Mutating a minibinder against a bacterial transcriptional repressor

The target is a transcriptional repressor from Actinomycetota, possibly a single domain of it.

Target sequence: MSIDEVLRAQDFRVTRARTLVWQVLDEAQSHLSAADILQRVHDYDESINSSSVYRALSLFAELELVRETRQGELSTWEPAHDDAVIHLRCELCDITIHFDAPTVNNLRKQVGNITNFTPTSIDVRISGVCESCSSAT

Starting binder sequence: MNLNGKLRATIEIRFEKVPEAPIRIYVYEDGSGVLETKESALEFRVDPNKGPDDLLAQVTKAFVSHGPELREYFKKFQ

Predicted structure:
Amino acid sequence: MSIDEVLRAQDFRVTRARTLVWQVLDEAQSHLSAADILQRVHDYDESINSSSVYRALSLFAELELVRETRQGELSTWEPAHDDAVIHLRCELCDITIHFDAPTVNNLRKQVGNITNFTPTSIDVRISGVCESCSSAT
Amino acid sequence: MNLNGKLRATIEIRFEKVPEAPIRIYVYEDGSGVLETKESALEFRVDPNKGPDDLLAQVTKAFVSHGPELREYFKKFQ
Repeated sequence: MSIDEVLRAQDFRVTRARTLVWQVLDEAQSHLSAADILQRVHDYDESINSSSVYRALSLFAELELVRETRQGELSTWEPAHDDAVIHLRCELCDITIHFDAPTVNNLRKQVGNITNFTPTSIDVRISGVCESCSSAT
Repeated sequence: MNLNGKLRATIEIRFEKVPEAPIRIYVYEDGSGVLETKESALEFRVDPNKGPDDLLAQVTKAFVSHGPELREYFKKFQ
């Protein structure tokens, strides 16, 4: 389903700002700050101001189309995909590693079957020691 | 529950249609685990020597094993 179809299905106007913000996020395949998003949107259309970008991001977050990750005062944004990613945190160096885990999808399926509600978020966080730190000790 | 073990993993499951009923799962390094709703804490065990993929598979099995209690709890929201 395209972003245009999603917006129309929920009775929101399809605007150039909303289309470009989504396109930039989808093309990046990574986390972007609001400044990164604005710069890339400006590469397509300089007339789009920062307030329009922020409003589009806020709308997308309300619709659960994007996820904001906050570190201190800096926020980064990405499309909200299935939560099939596990967050591994190293206890020694505090790095967080994401890896794909098909087993999250099985958990999601069983949760839906048993509760009769579709989960909208499954957040898996596991603590351990990364390979680099493990080798150093 | 008084678990003195070091926490190994947390899993939080949220439902848009029932935001008041999240499920939280805690797994400790000694292999003990707790599946929490607002009304109960359902205990389970995992093999503490298995990696992340096996851990999730064991948690999934534990979730299913408590299926009757979880199904009954969630009926009140339907």

All structures and outcomes described here are computed predictions, and none is an experimental measurement.

The first candidate, L3F, is predicted to leave binding as it is. Position 3 lies in the binder's N-terminal loop, where neither leucine nor phenylalanine makes steady contact with the target. The starting design remains the current lead.

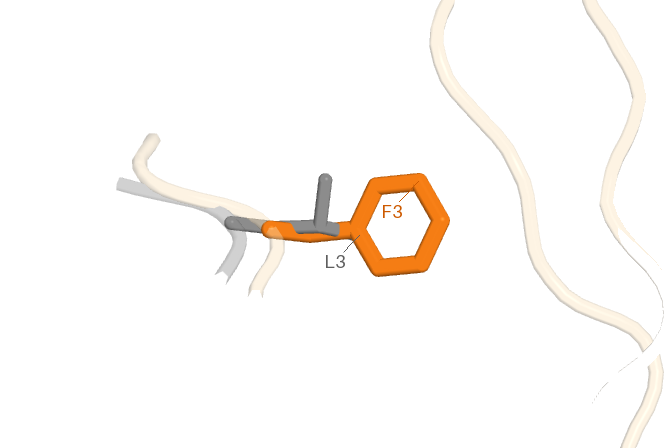
L3F, with the old side chain gray and the new one orange; target residues, blue in these close-ups, are too distant to appear. Only one of the repeated predictions is pictured each time, with dashes for its possible hydrogen bonds; the text follows the consensus of the predictions, so the two can differ.

L7Y+D53E makes the design a stronger predicted binder. In the binder's loop, Leu7 had no steady partner, whereas Tyr7 rests against target Ile126. In its helix, Asp53 grazed the target and Glu53 makes no lasting contact. Binder Met1 gains contacts with target Leu88, Arg89 and Ile97, while binder Lys6 loses its salt bridge to Glu91. Added hydrophobic burial is a plausible cause, though neither mutation is tested alone. Both are carried forward.

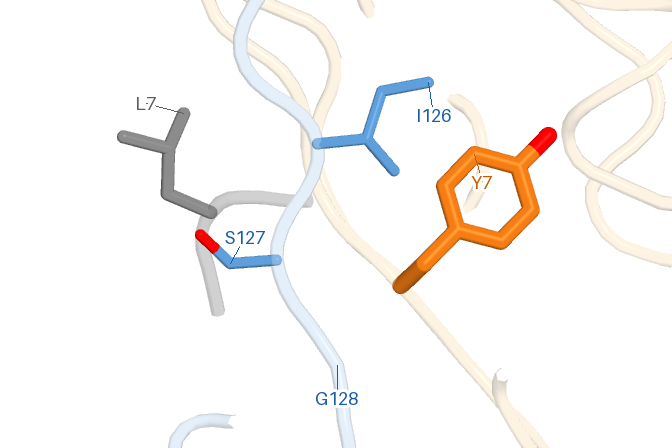
L7Y near target Ile126, Ser127 and Gly128, with the old binder overlaid on the new pose.

R14Q appears neutral for predicted binding. This residue of the binder's strand hydrogen-bonds to target Thr120 and Ser121 through its backbone, which glutamine does equally well. The current lead stands.

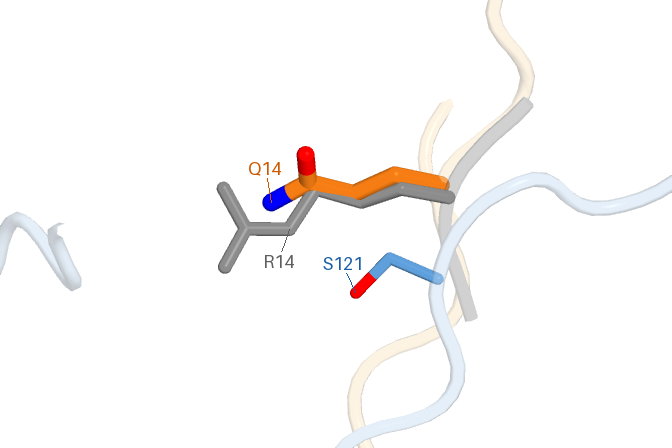
R14Q beside target Ser121.

L3S yields a binder expected to grip the target less firmly than the current lead, and is discarded. In the lead, binder Leu3 now lies against target Leu88 and Gly128. Serine loses those contacts, and binder Asn2 and Asn4 lose their backbone hydrogen bonds to target Glu131 and Val129. The leucine seems to anchor the surrounding loop.

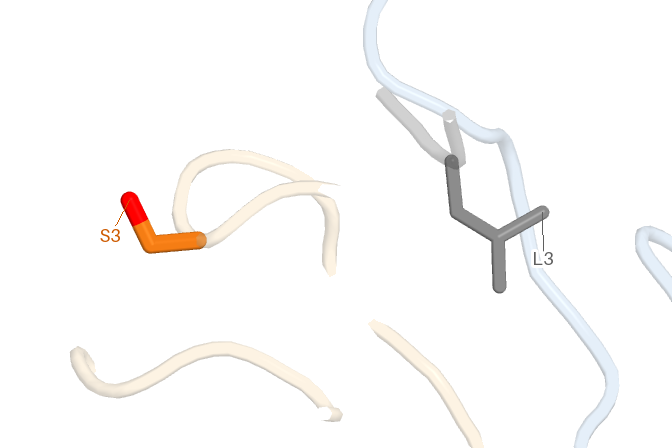
L3S, with the old binder overlaid on the new pose and no target residue close enough to draw.

If we introduce K17W, predicted binding holds steady. Lys17, in a binder loop, only brushes target Phe117, and tryptophan finds no consistent partner. A large hydrophobic side chain offers little without a surface to cover, and the mutation is not kept.

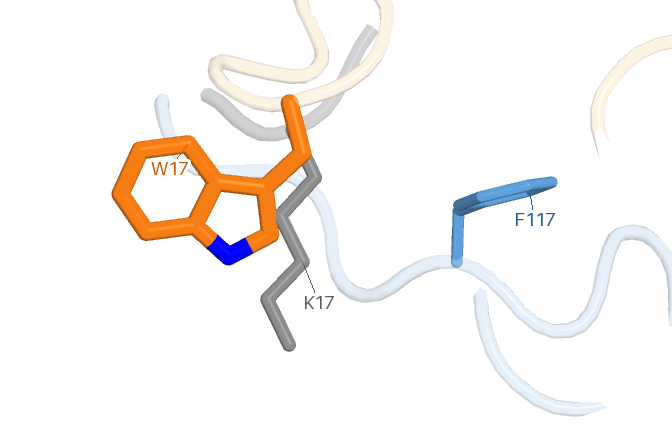
K17W near target Phe117.

F15Y+F74Y leaves modelled binding essentially unchanged. In the binder's loop, Tyr15 keeps phenylalanine's contacts with target Val111, Phe117, Thr118 and Pro119. In its helix, Tyr74 likewise still meets target Thr115 and Phe117. The rings apparently do the same work with hydroxyls attached, and the lead stays.

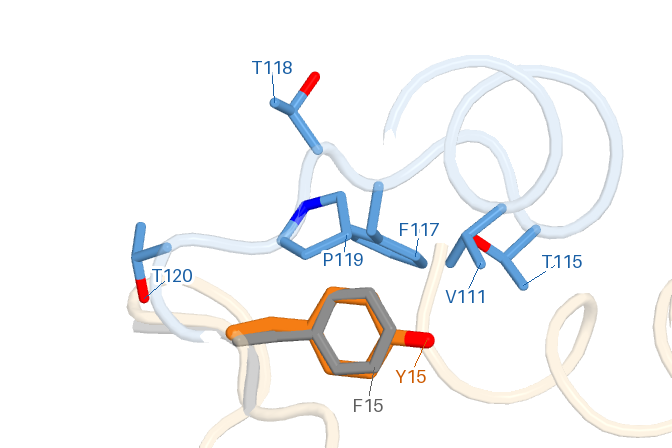
F15Y among target Val111, Phe117, Thr118 and Pro119.

K6P produces a stronger binder in the prediction and becomes the current lead. Binder Lys6 only skimmed target Gly128, and proline makes similarly slight contact with Ser127 and Gly128. Nearby, however, binder Leu3 gains target Arg89, Cys90 and Ser127, although Met1 and Asn4 give up some contacts. Proline restricts the backbone, so it may help by holding the loop in a shape that seats Leu3.

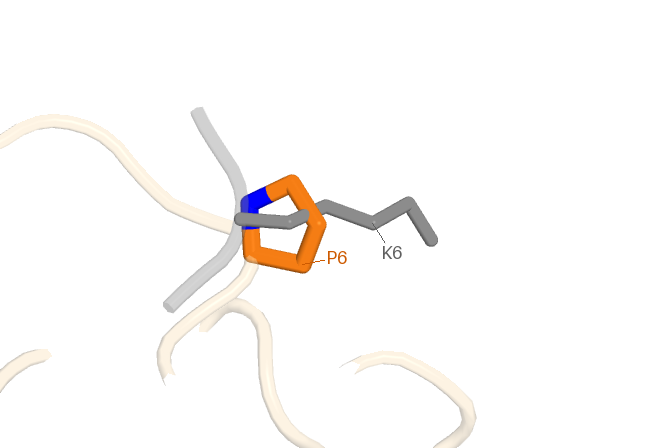
K6P, with the old binder overlaid on the new pose and no target residue within drawing range.

L3T+N4V seems to make no difference to predicted binding. Binder Thr3 retains target Leu88 and Cys130 and adds Val129, but loses leucine's other contacts. Binder Val4 keeps the backbone hydrogen bond to Val129 while giving up asparagine's bond to Ser134. Small gains, including a hydrogen bond from binder Asn2 to target Glu131, may offset the losses. Neither mutation is adopted.

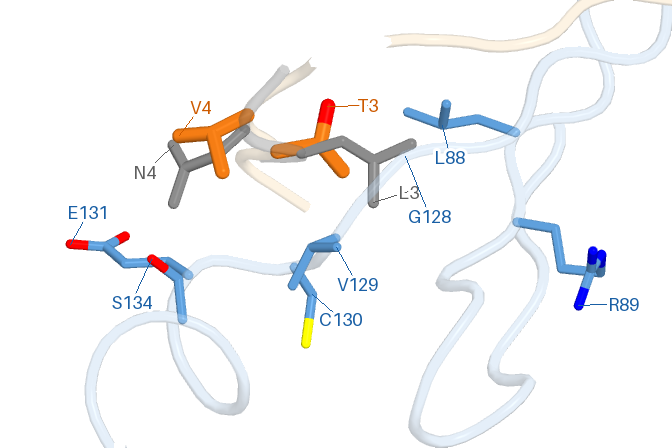
L3T+N4V near target Leu88, Val129, Cys130 and Ser134.

F15N+L56E gives a looser predicted grip than the current lead and is dropped. Binder Asn15 keeps target Phe117 and hydrogen-bonds to the Thr118 backbone, but loses Val111 and Pro119. In the binder's helix, Glu56 abandons leucine's contacts with target Ile86, Thr103 and Val124, and bonds to the backbone of Asn106 and Leu107. The new hydrogen bonds probably cannot repay the lost hydrophobic contact, though the blame cannot be divided.

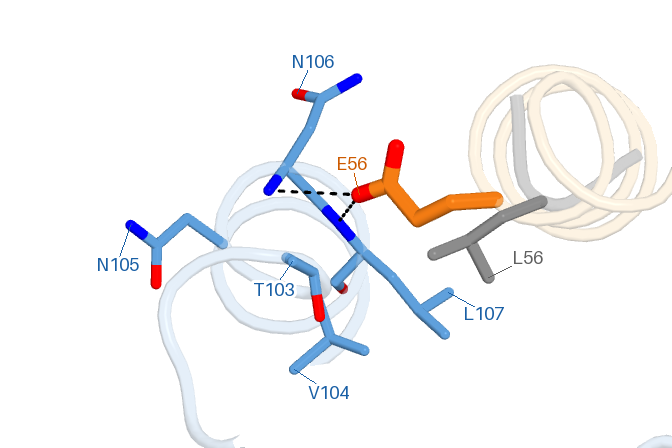
L56E near target Thr103, Val104, Asn106 and Leu107, with the old binder overlaid on the new pose.

With F15E+F74V, we can expect looser binding, so the lead is retained. Binder Glu15 still reaches target Phe117 and Thr118 but, like asparagine, loses Val111 and Pro119. Binder Val74 keeps its partners, Thr115 and Phe117, with a smaller side chain. The results so far suggest that position 15 needs a ring to cover this patch, although each polar replacement comes with another mutation.

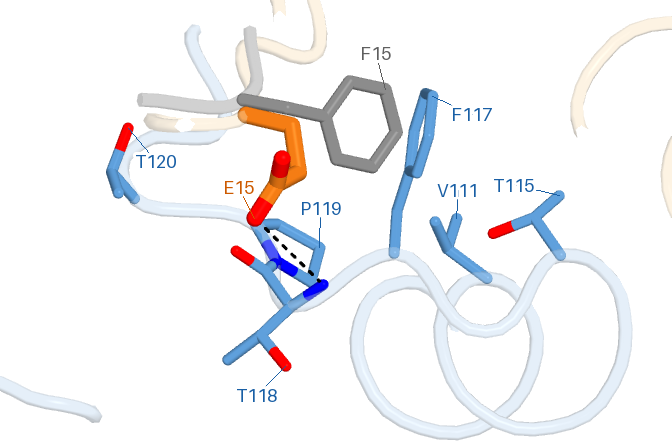
F15E near target Val111, Phe117, Thr118 and Pro119.

M1F has no appreciable effect on computed binding. At the binder's N-terminus, phenylalanine keeps methionine's contacts with target Ile97 and Cys130 and trades Ile95 for Leu88. One hydrophobic arrangement replaces another, and Met1 stays.

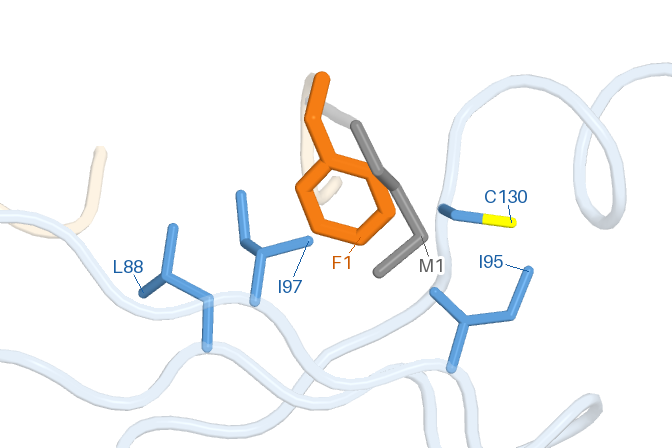
M1F among target Leu88, Ile95, Ile97 and Cys130.

I13W+E53M leaves a far weaker predicted binder and is rejected. On the binder's strand, Ile13 fits against target Val111 and Ile122; tryptophan keeps both and also reaches Leu107. Binder Met53 retains target Phe99 but loses the contact with Ala101 that Glu53 makes in the current lead. Binder Leu3 also loses part of its seat. The contacts alone do not explain so large a drop, but tryptophan may crowd a space suited to isoleucine.

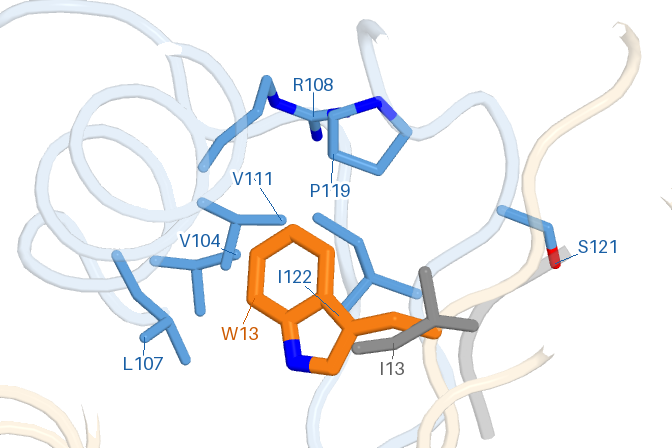
I13W near target Leu107, Val111 and Ile122.

L3E looks harmful to predicted binding and is set aside. Binder Leu3 was nestled among target Leu88, Arg89, Cys90 and the stretch from Ser127 to Cys130, whereas glutamate makes no steady contact. Binder Asn4 also loses its hydrogen bonds to target Val129 and Ser134. Burying a charge here is probably too costly, even with Arg89 nearby.

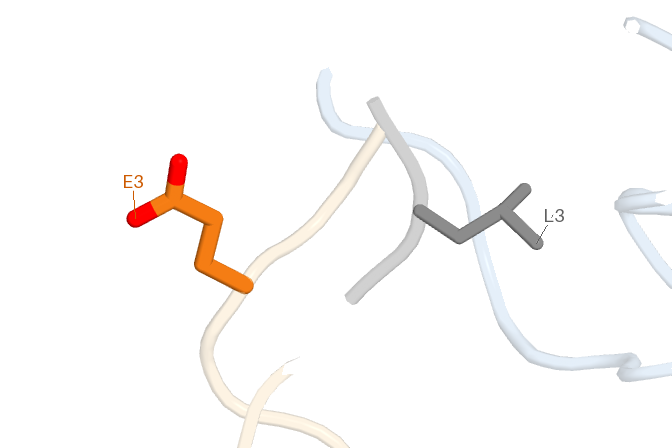
L3E, with the old binder overlaid on the new pose and no target residue near enough to show.

L3F+L56I yields a binder predicted to hold the target more firmly, and it becomes the current lead. Binder Phe3 keeps most of leucine's partners and adds target Ile97 and Val129. Binder Ile56 gives up target Ile86 but gains Leu107 and Ile126, and Tyr7 now reaches Leu88 and Gly128. L3F was neutral in the starting design, where position 3 had no steady contact. Its ring may matter now that the loop is seated, but its share cannot be separated from that of L56I.

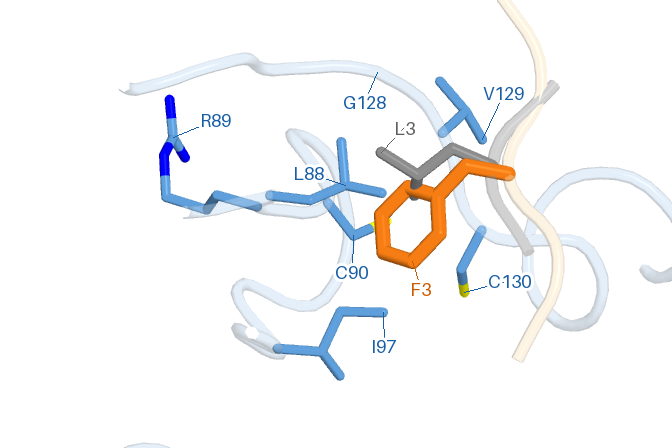
L3F among target Leu88, Arg89, Cys90, Ile97 and Val129.

E53R+L70V, both in the binder's helix, weakens predicted binding and is not kept. Arg53 touches target Phe99 but loses Ala101, while Val70 meets target Ile114, which leucine only grazed. Binder Ile56 and Val64 lose contact with target Leu107 and Ile114, respectively, suggesting that either mutation may shift the helix slightly.

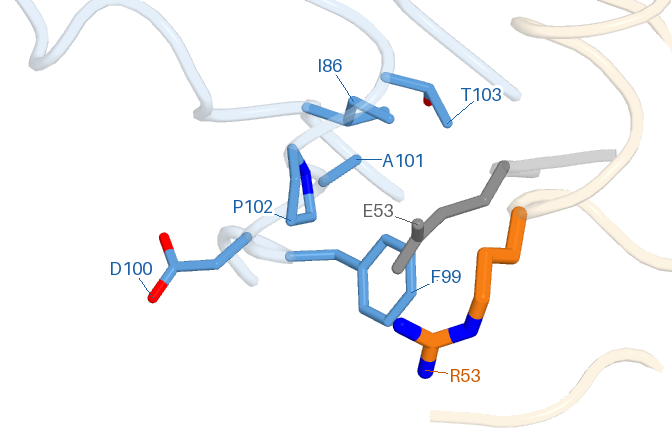
E53R near target Phe99 and Ala101.

E16T+E53Q makes an equally good binder by prediction, leaving the lead in place. In the binder's loop, Thr16 preserves the backbone hydrogen bond to target Thr120 and adds another bond to that residue. Binder Gln53 loses target Phe99, keeps Ala101 and forms a backbone hydrogen bond with Thr103. Neither negative charge appears essential.

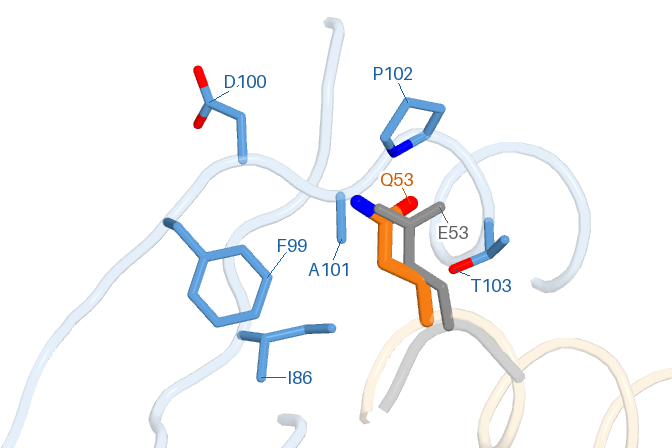
E53Q near target Phe99, Ala101 and Thr103.

F3E+R71V appears to hurt predicted binding and is discarded. Binder Glu3 loses all of phenylalanine's contacts, and Asn2 loses its hydrogen bonds to target Glu131. In the binder's helix, Val71 settles against target Ile114, which arginine scarcely reached. Since glutamate at position 3 was unfavorable on its own earlier, it is the likelier cause.

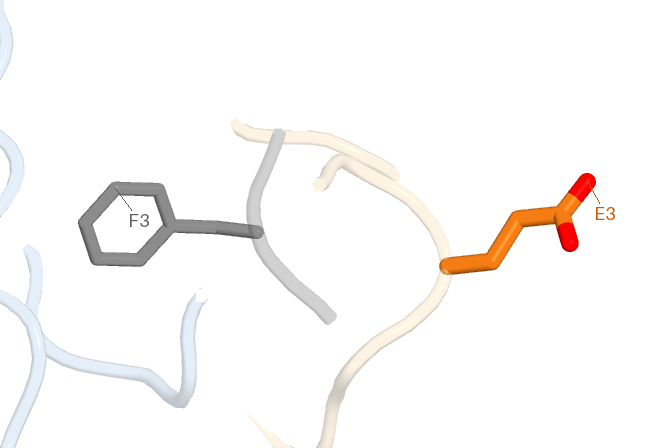
F3E, with the old binder overlaid on the new pose and no target residue close enough to appear.

If we introduce A9D+E12H, predicted binding becomes far looser, and the lead is unchanged. Both mutations lie on the binder's strand. Ala9 lightly touched target Arg125 and Ile126, whereas Asp9 presses a charge against the hydrophobic Ile126. His12 keeps the backbone pairing with target Asp123 and removes a nearby like charge, which would ordinarily help. Binder Arg8 also loses its salt bridge to target Glu91. Asp9 is the more plausible culprit, though it is not tested alone.

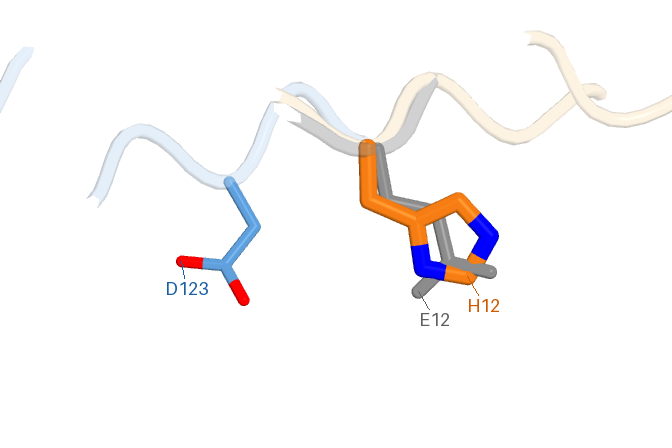
E12H beside target Asp123.

The best design is therefore the lead established by L3F+L56I, which also carries K6P, L7Y and D53E. It is predicted to bind far better than the starting design, with a confidently modelled interface.

Final binder sequence: MNFNGPYRATIEIRFEKVPEAPIRIYVYEDGSGVLETKESALEFRVDPNKGPEDLIAQVTKAFVSHGPELREYFKKFQ

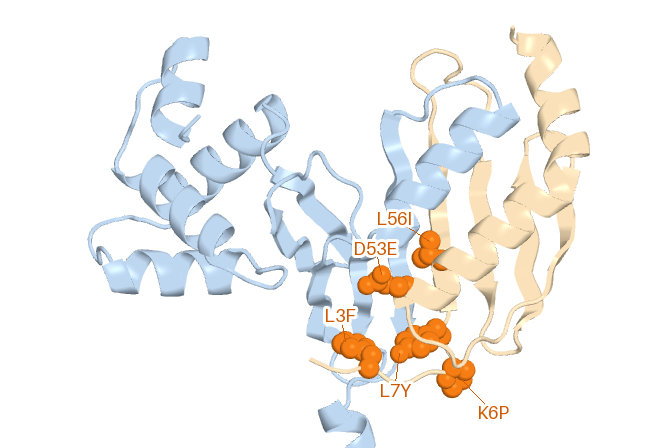
The final complex, with the target pale blue, the binder pale orange and side chains that differ from the start shown as orange spheres.

Against this target, the predictions favor a binder strand that pairs with the target's strand, flanked by hydrophobic contacts. Binder residues 8, 10, 12 and 14 supply backbone hydrogen bonds between target Thr120 and Ser127, and position 14 accepts either arginine or glutamine. Binder Ile11 and Ile13 cover target Val124, Ile122 and Val111.

At one end of the strand, the predictions favor leucine or phenylalanine at binder position 3, against target Leu88 and Cys90, supported by proline at 6 and tyrosine at 7. At the other end, they favor an aromatic ring at 15, with binder Phe74 and Phe77 also contacting target Phe117. Along the binder's helix, a branched hydrophobic residue suits position 56, while Phe63 and Val64 cover target Ile114.

The clearest changes to avoid are serine or glutamate at binder position 3. On the evidence of paired mutations, the predictions also disfavor polar residues at 15, acidic ones at 9 or 56, tryptophan at 13 and arginine at 53.